Side-chain swaps in a nanobody against a Pedobacter DUF3887 protein

A helical tyrosine, flanked by methionines and lysines, was the landmark of this site on a DUF3887 domain-containing protein from Pedobacter. The binder was a nanobody (VHH). All structures and binding changes described here were predicted by computation, and none was observed experimentally.

Target: MRVSLFLLFISFSNVVFAQDKVAEKTIQKFLIDFNSAKYDDIYGTFSSGFKLKMTKEETTKYLSKIHDMIDGFKSAEFKFMQDRNFYYLFSCKDKNINADFLCSINLDGKFDYLTFKRIGGSGNPPIVGKLKQ

Starting nanobody: QVQLVESGGGVVQPGRSLRLSCAASGFTSDIVTMGWYRQAPGKQRELVASINTVFDRINYADSVKGRFTISRDNSKNTMYLQMNSLKPEDTAVYYCATGLGFFLRESDLDHWGQGTQVTVSS

Here is the predicted structure of the unmutated complex.
Amino acid sequence: MRVSLFLLFISFSNVVFAQDKVAEKTIQKFLIDFNSAKYDDIYGTFSSGFKLKMTKEETTKYLSKIHDMIDGFKSAEFKFMQDRNFYYLFSCKDKNINADFLCSINLDGKFDYLTFKRIGGSGNPPIVGKLKQ
Amino acid sequence: QVQLVESGGGVVQPGRSLRLSCAASGFTSDIVTMGWYRQAPGKQRELVASINTVFDRINYADSVKGRFTISRDNSKNTMYLQMNSLKPEDTAVYYCATGLGFFLRESDLDHWGQGTQVTVSS
Repeated sequence: MRVSLFLLFISFSNVVFAQDKVAEKTIQKFLIDFNSAKYDDIYGTFSSGFKLKMTKEETTKYLSKIHDMIDGFKSAEFKFMQDRNFYYLFSCKDKNINADFLCSINLDGKFDYLTFKRIGGSGNPPIVGKLKQ
Repeated sequence: QVQLVESGGGVVQPGRSLRLSCAASGFTSDIVTMGWYRQAPGKQRELVASINTVFDRINYADSVKGRFTISRDNSKNTMYLQMNSLKPEDTAVYYCATGLGFFLRESDLDHWGQGTQVTVSS
């Protein structure tokens, strides 16, 4: 079963570039809490479904390891969203590097998922076809 | 820039063993998860085994549990897949992969090796 190239192009062209105010609030809180190493507070912003996938201890150790690779974040640039999946480019505080951040944020402003894809990346969104594979 | 080099594939008879290696070089401090995927002809790529370096959490596909063992050598930035009691259904191209996510999800991965062929035939 193949989705036609035309259909994939139309789906990509319908990607929303407008900022989502709920997600922006969640992301700005994440930056503040991450920079202050308040990982318990970040865990408090996870949805109940996401908490079933990561414990508080796992979240703390994961975010601490990411923090060790960088020296905090000074800003987040929204790149695009698709189906409540948000792609952000975080600028690092004391280095001229960026971090690619992918997340899912529900309508209540809670994280359903989050990941760092690259440190030092440009924030290019994934190709739509790769998301389906 | 992480570079991944797989080795150890080949053609073997059923019941034999192979050991795959994945040597990671470059900027390896960015690795949180690592593991092996395989793709047989006409099938979707599937996770075989993974390790999360934060908690040393290891996962295996049900089809390989008890036969395959994932391990790593931290001093060499090398991951291994020991494949014992090989069966014809283990025939596939095997890919190593690494990522910064807590989970080794195929959609989150940007770095793959070129793959190494494993063929199990009598």

Numbering runs sequentially along each chain and follows no antibody scheme. At the start, that tyrosine, target Tyr62, met the binder's Val32 in CDR1 and Leu100 and Phe102 in CDR3. CDR2 lay against the target's Glu57, Glu58 and Lys61, while CDR3 also covered strand residues between target Tyr113 and Ile119. Each round made one or more swaps in the working design, meaning the best nanobody up to that point.

Round 1. Val54Asp + Arg57His, both in CDR2, was predicted to weaken binding greatly. Val54 had rested against target Lys61, and Arg57 had formed a salt bridge with target Glu58. The variant could not be placed reliably, so its contacts were unknown, and the round did not separate the two swaps.

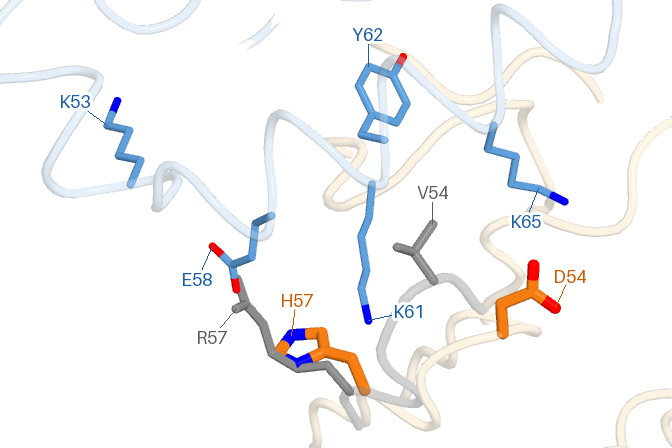
Val54Asp + Arg57His laid onto the earlier pose near target Glu58 and Lys61, with old side chains gray, new ones orange and target residues blue. Dashes in these pictures mark polar contacts in a single prediction; the text follows the consensus of the predictions, so the two can differ.

Round 2. With Val54Tyr alone, the modelled interface deteriorated severely. No trustworthy pose emerged. The space beside target Lys61 may have suited a compact valine and left too little room for an aromatic ring.

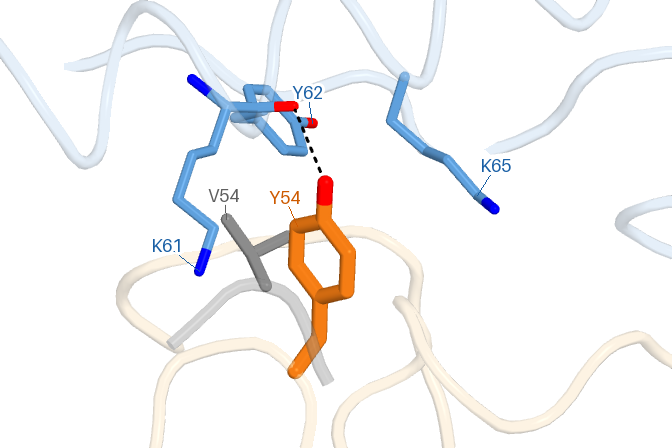
Val54Tyr beside target Lys61, Tyr62 and Lys65.

Round 3. Asp110Tyr in CDR3 left predicted binding about the same and was not kept. The aspartate's salt bridge to target Lys117 gave way to a tyrosine that lay against target Arg118 and hydrogen-bonded to it. The binder's Asp108 took over the pairing with the lysine, which probably helped offset the loss.

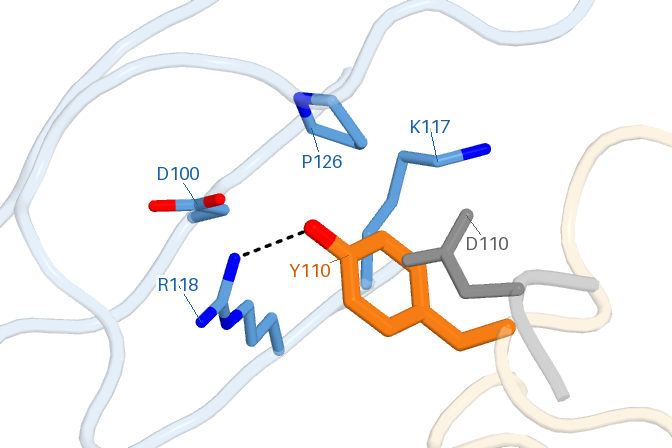
Asp110Tyr with target Lys117 and Arg118.

Round 4. Gly101Trp + Phe102Asn in CDR3 was expected to hurt badly. Gly101 had only grazed target Tyr62, Thr115 and Phe116, whereas Phe102 had nestled among target Met54, Glu58 and Tyr62. The variant had no dependable pose. Crowding by tryptophan or the exchange of a hydrophobic ring for a small amide could each have been responsible.

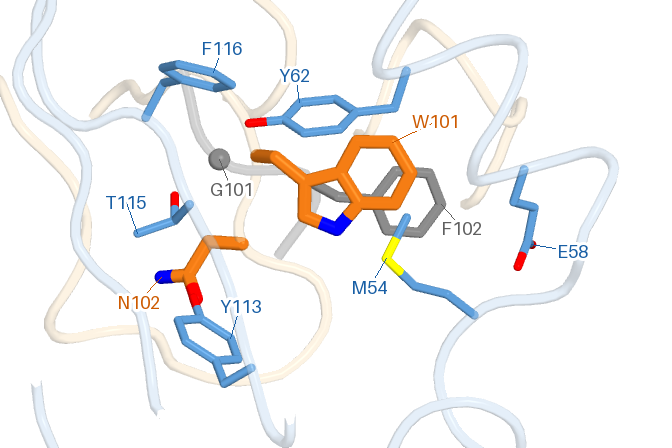
Gly101Trp + Phe102Asn laid onto the earlier pose, near target Met54, Tyr62 and Phe116.

Round 5. Ser29Gly + Arg105Leu was predicted to weaken binding. Position 29 in CDR1 made only glancing contact before and after. In CDR3, Leu105 still touched target Tyr113 but could not supply arginine's hydrogen bond, and the binder's Phe103 lost contact with that tyrosine too. A looser hold there was a plausible cause, although neither swap was tested alone.

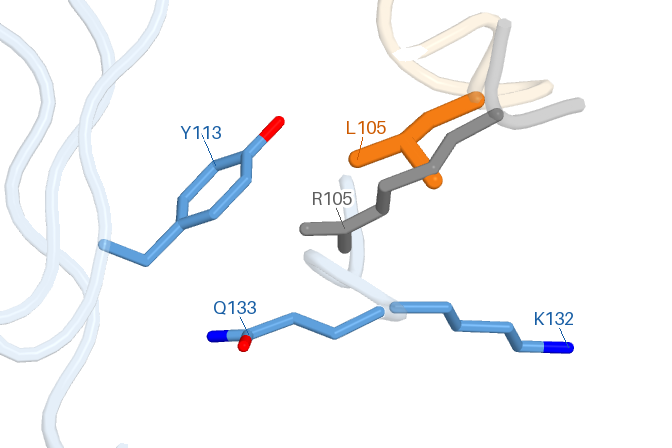
Arg105Leu with target Tyr113, Lys132 and Gln133.

Round 6. Phe55Val in CDR2 improved the modelled interface and entered the working design. Valine kept the contacts with target Glu58 and Lys61 but gave up Glu57, and the binder's Phe103 lost contact with target Met54. These losses did not explain the gain, though a large ring may have been a poor match for such a charged stretch of helix.

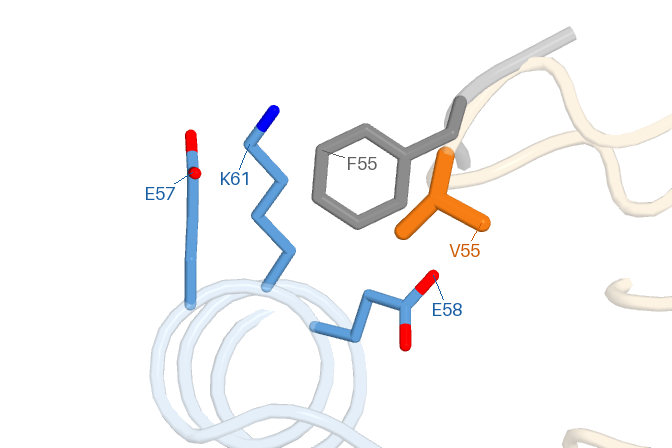
Phe55Val against target Glu57, Glu58 and Lys61.

Round 7. Leu100His + Phe102Tyr made the modelled interface deteriorate sharply. Leu100 had lain against target Met69 and the strand from Phe116 to Ile119, with its backbone hydrogen-bonded to target Tyr62. The variant could not be positioned with confidence. Both swaps put polar groups where hydrocarbon had been, which this patch may have tolerated poorly.

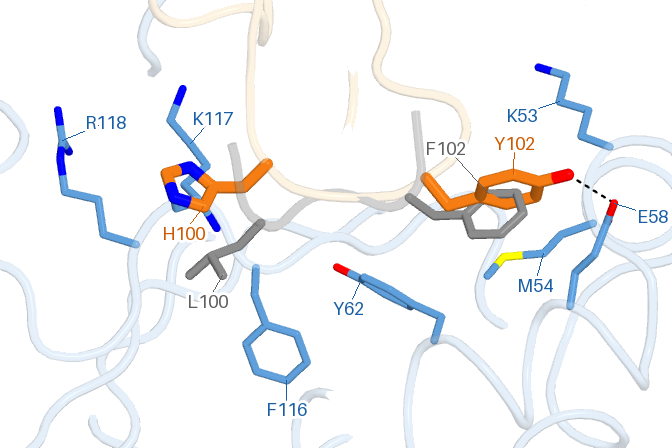
Leu100His + Phe102Tyr with target Met54, Tyr62, Phe116 and Arg118.

Round 8. Arg57Gly made no appreciable difference to predicted binding, so arginine stayed. The salt bridge to target Glu58 vanished and binder Val55 left target Lys61, while binder Val54 and Phe103 picked up target Tyr62 and Met54, respectively. The bridge thus seemed dispensable, which cast suspicion on Val54Asp in round 1 without clearing the histidine.

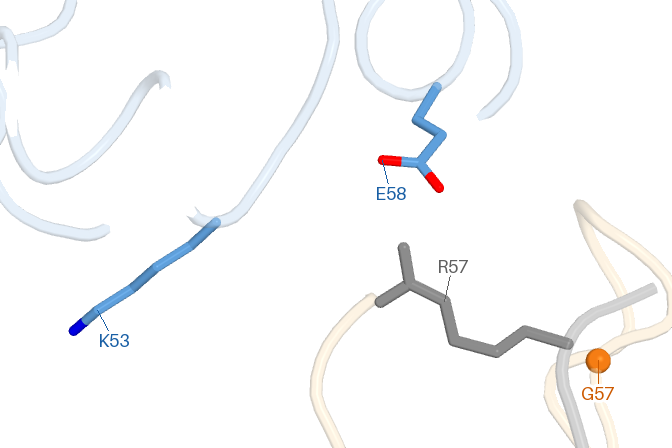
Arg57Gly near target Lys53 and Glu58.

Round 9. Leu100Thr + Phe102Tyr was expected to hurt a great deal. Threonine hydrogen-bonded to the backbone of target Phe116 and Lys117 but no longer reached Met69, Arg118 or Ile119. Tyr102 kept target Met54 and Tyr62 and lost Glu58. The new hydrogen bonds apparently could not repay the lost contacts, though each swap's share was unknown.

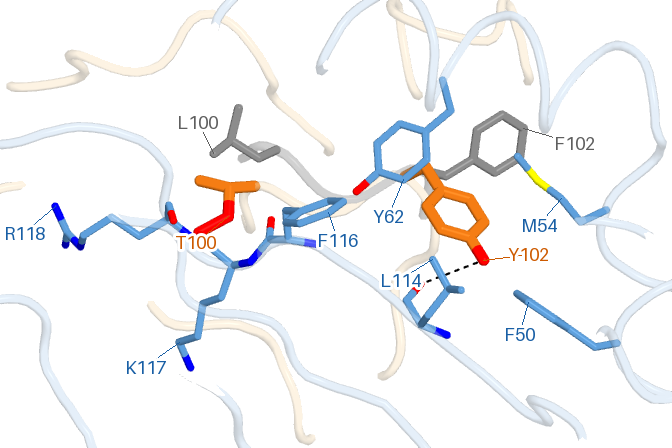
Leu100Thr + Phe102Tyr among target Met54, Tyr62, Phe116 and Lys117.

Round 10. Val32Arg in CDR1 weakened predicted binding drastically. Valine had leaned on target Tyr62, whereas arginine found no stable partner and the nanobody shifted. Binder Asp30 gained a salt bridge to target Lys65, and binder Ile31 met that lysine and target Met69. However, Leu100 lost target Met69 and Ile119, and Phe103 lost target Phe50. The long, charged side chain probably could not fit without unseating CDR3.

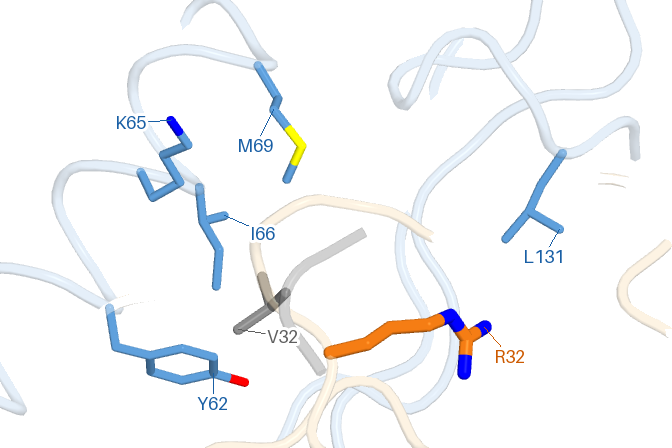
Val32Arg near target Tyr62, Lys65, Ile66 and Met69.

Round 11. Leu100Asp caused a large deterioration in the modelled interface. No credible pose remained. Leucine had fitted against target Met69, Phe116 and Ile119, and burying a carboxylate among those nonpolar residues would likely have cost its hydration with little in return.

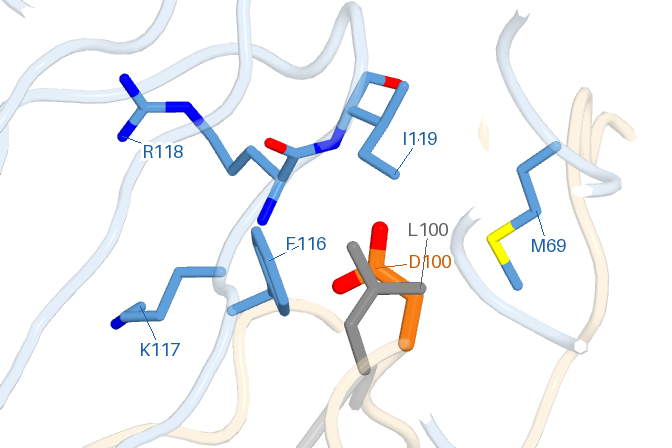
Leu100Asp laid onto the earlier pose, with target Met69, Phe116 and Ile119.

Round 12. Asp30Arg + Val55Ile was predicted to strengthen binding, and both swaps were carried forward. In CDR1, Asp30 had scarcely reached target Met69 and Ile119, but arginine lay along both and hydrogen-bonded to the backbone of Ile119. Ile55 kept target Glu58 and lost Lys61, while binder Phe103 regained target Met54. Arginine's long chain and polar tip offered an attractive explanation, but neither swap was isolated.

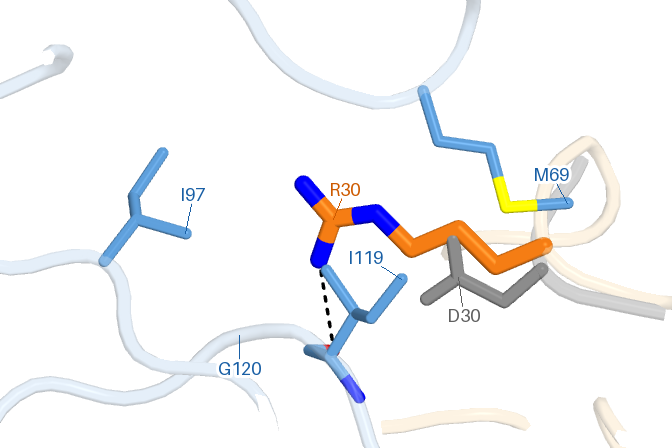
Asp30Arg with target Met69, Ile97, Ile119 and Gly120.

Round 13. With Arg30Ser + Phe102Ala, the modelled interface deteriorated greatly. Serine lost the hold on target Ile119 and merely brushed Met69, while alanine kept target Met54 and Tyr62 but lost Glu58. New hydrogen bonds, from the binder's Ser29 backbone to target Lys65 and from its Arg57 to the target's Lys53 backbone, evidently did not compensate.

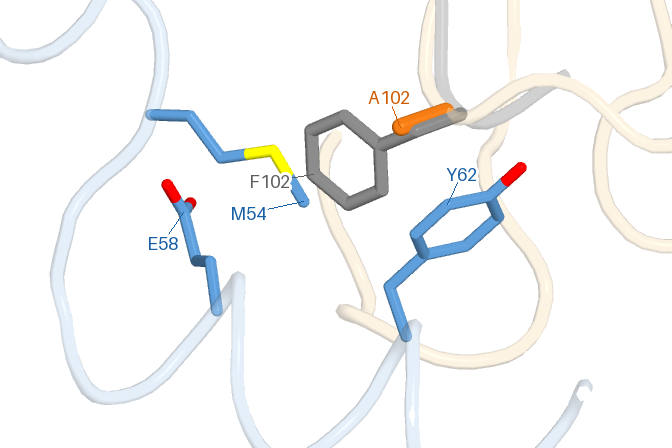
Phe102Ala, one of the paired swaps, with target Met54, Glu58 and Tyr62.

Round 14. Phe102Ala by itself was expected to hurt severely. Alanine again missed target Glu58. Farther off, Arg30 no longer rested on target Ile119, nor Asp110 on target Lys117, although binder Arg57 and Leu109 gained hydrogen bonds. Removing the ring was enough for a large loss, perhaps because it helped seat the whole interface.

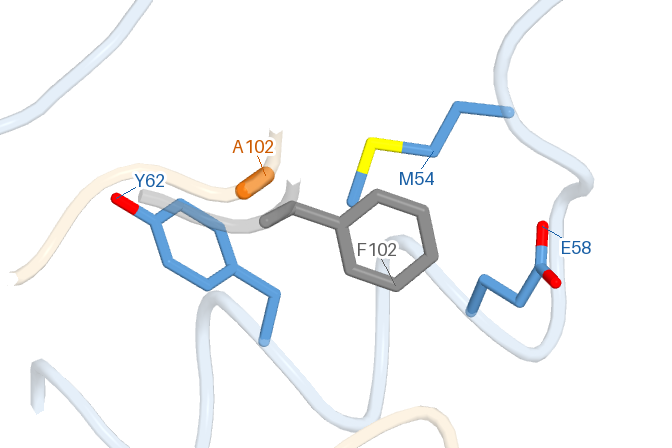
Phe102Ala alone, with target Met54, Glu58 and Tyr62.

Round 15. Phe102Val left predicted binding far weaker. Valine touched target Met54 and Tyr62 but not Glu58, and the same contacts of binder Arg30 and Asp110 disappeared. A branched hydrophobic side chain seemed unable to replace the ring's reach and flat face.

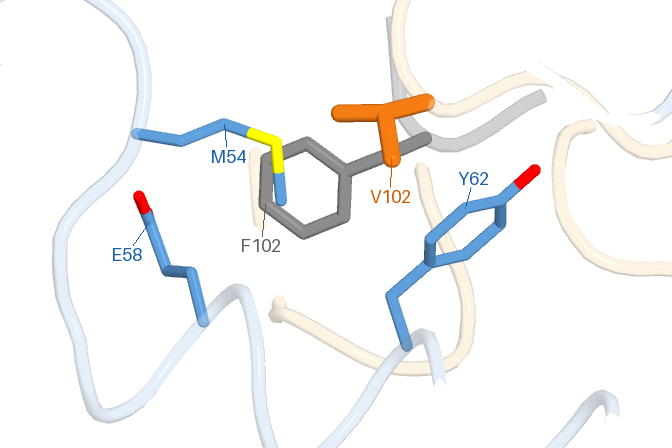
Phe102Val beside target Met54, Glu58 and Tyr62.

Round 16. Ile55Phe + Phe102Ile was predicted to weaken binding sharply. Phe55 added target Met54 to its Glu58 contact, and Ile102 traded target Glu58 for Leu114. Binder Arg30 and Asp110 loosened as before. That recurring pattern pointed toward position 102, but phenylalanine at 55 had also fared worse than valine in round 6, so both may have contributed.

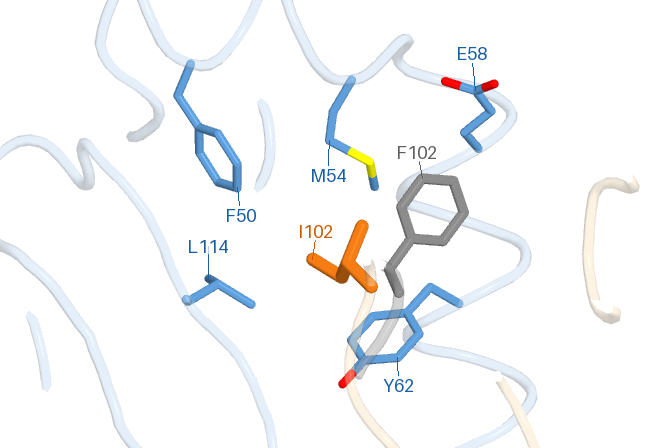
Phe102Ile among target Phe50, Met54, Glu58, Tyr62 and Leu114.

Round 17. Asp108Glu in CDR3 was expected to help and joined the working design. Glutamate preserved the hydrogen bond to target Tyr113 and also settled against that ring and target Thr115. One extra methylene apparently gave a closer fit at the same charge, outweighing a lost hydrogen bond between the binder's Ser107 backbone and target Lys117.

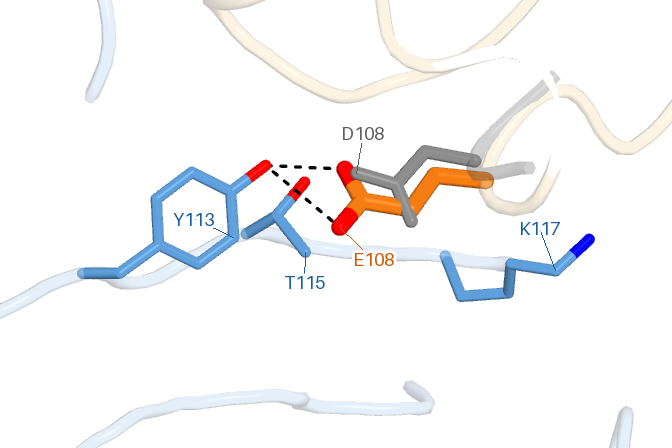
Asp108Glu with target Tyr113, Thr115 and Lys117.

The best design overall was Asp30Arg + Phe55Ile + Asp108Glu. Its interface was modelled with confidence, and its predicted binding was far stronger than that of the starting nanobody.

Final nanobody: QVQLVESGGGVVQPGRSLRLSCAASGFTSRIVTMGWYRQAPGKQRELVASINTVIDRINYADSVKGRFTISRDNSKNTMYLQMNSLKPEDTAVYYCATGLGFFLRESELDHWGQGTQVTVSS

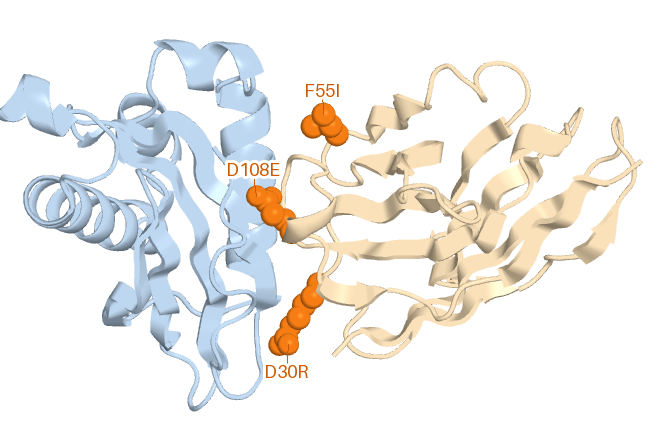
The final complex, with the target pale blue, the binder pale orange and the side chains that differ from the start as orange spheres.

For this target, the predictions favored a hydrophobic centre in CDR3, with leucine at 100 against target Met69, Phe116 and Ile119, and phenylalanine at 102 against target Met54, Glu58 and Tyr62. Binder Phe103 extended that surface, although it was never varied. Along the helix, the favored binder residues were aliphatic: valine at 32 and 54, and valine or isoleucine at 55.

At the edges, the predictions favored long polar side chains that also lay against the target. Binder Glu108 on target Tyr113 was the clearest case, with Arg30 and Arg105 supported only by paired swaps. The salt bridges from binder Arg57 and Asp110 appeared replaceable. The changes to avoid were charge at 32 or 100, a bulky ring or probably an acid at 54, and loss of the ring at 102. In these models, extra hydrogen bonds never made up for a disrupted hydrophobic centre.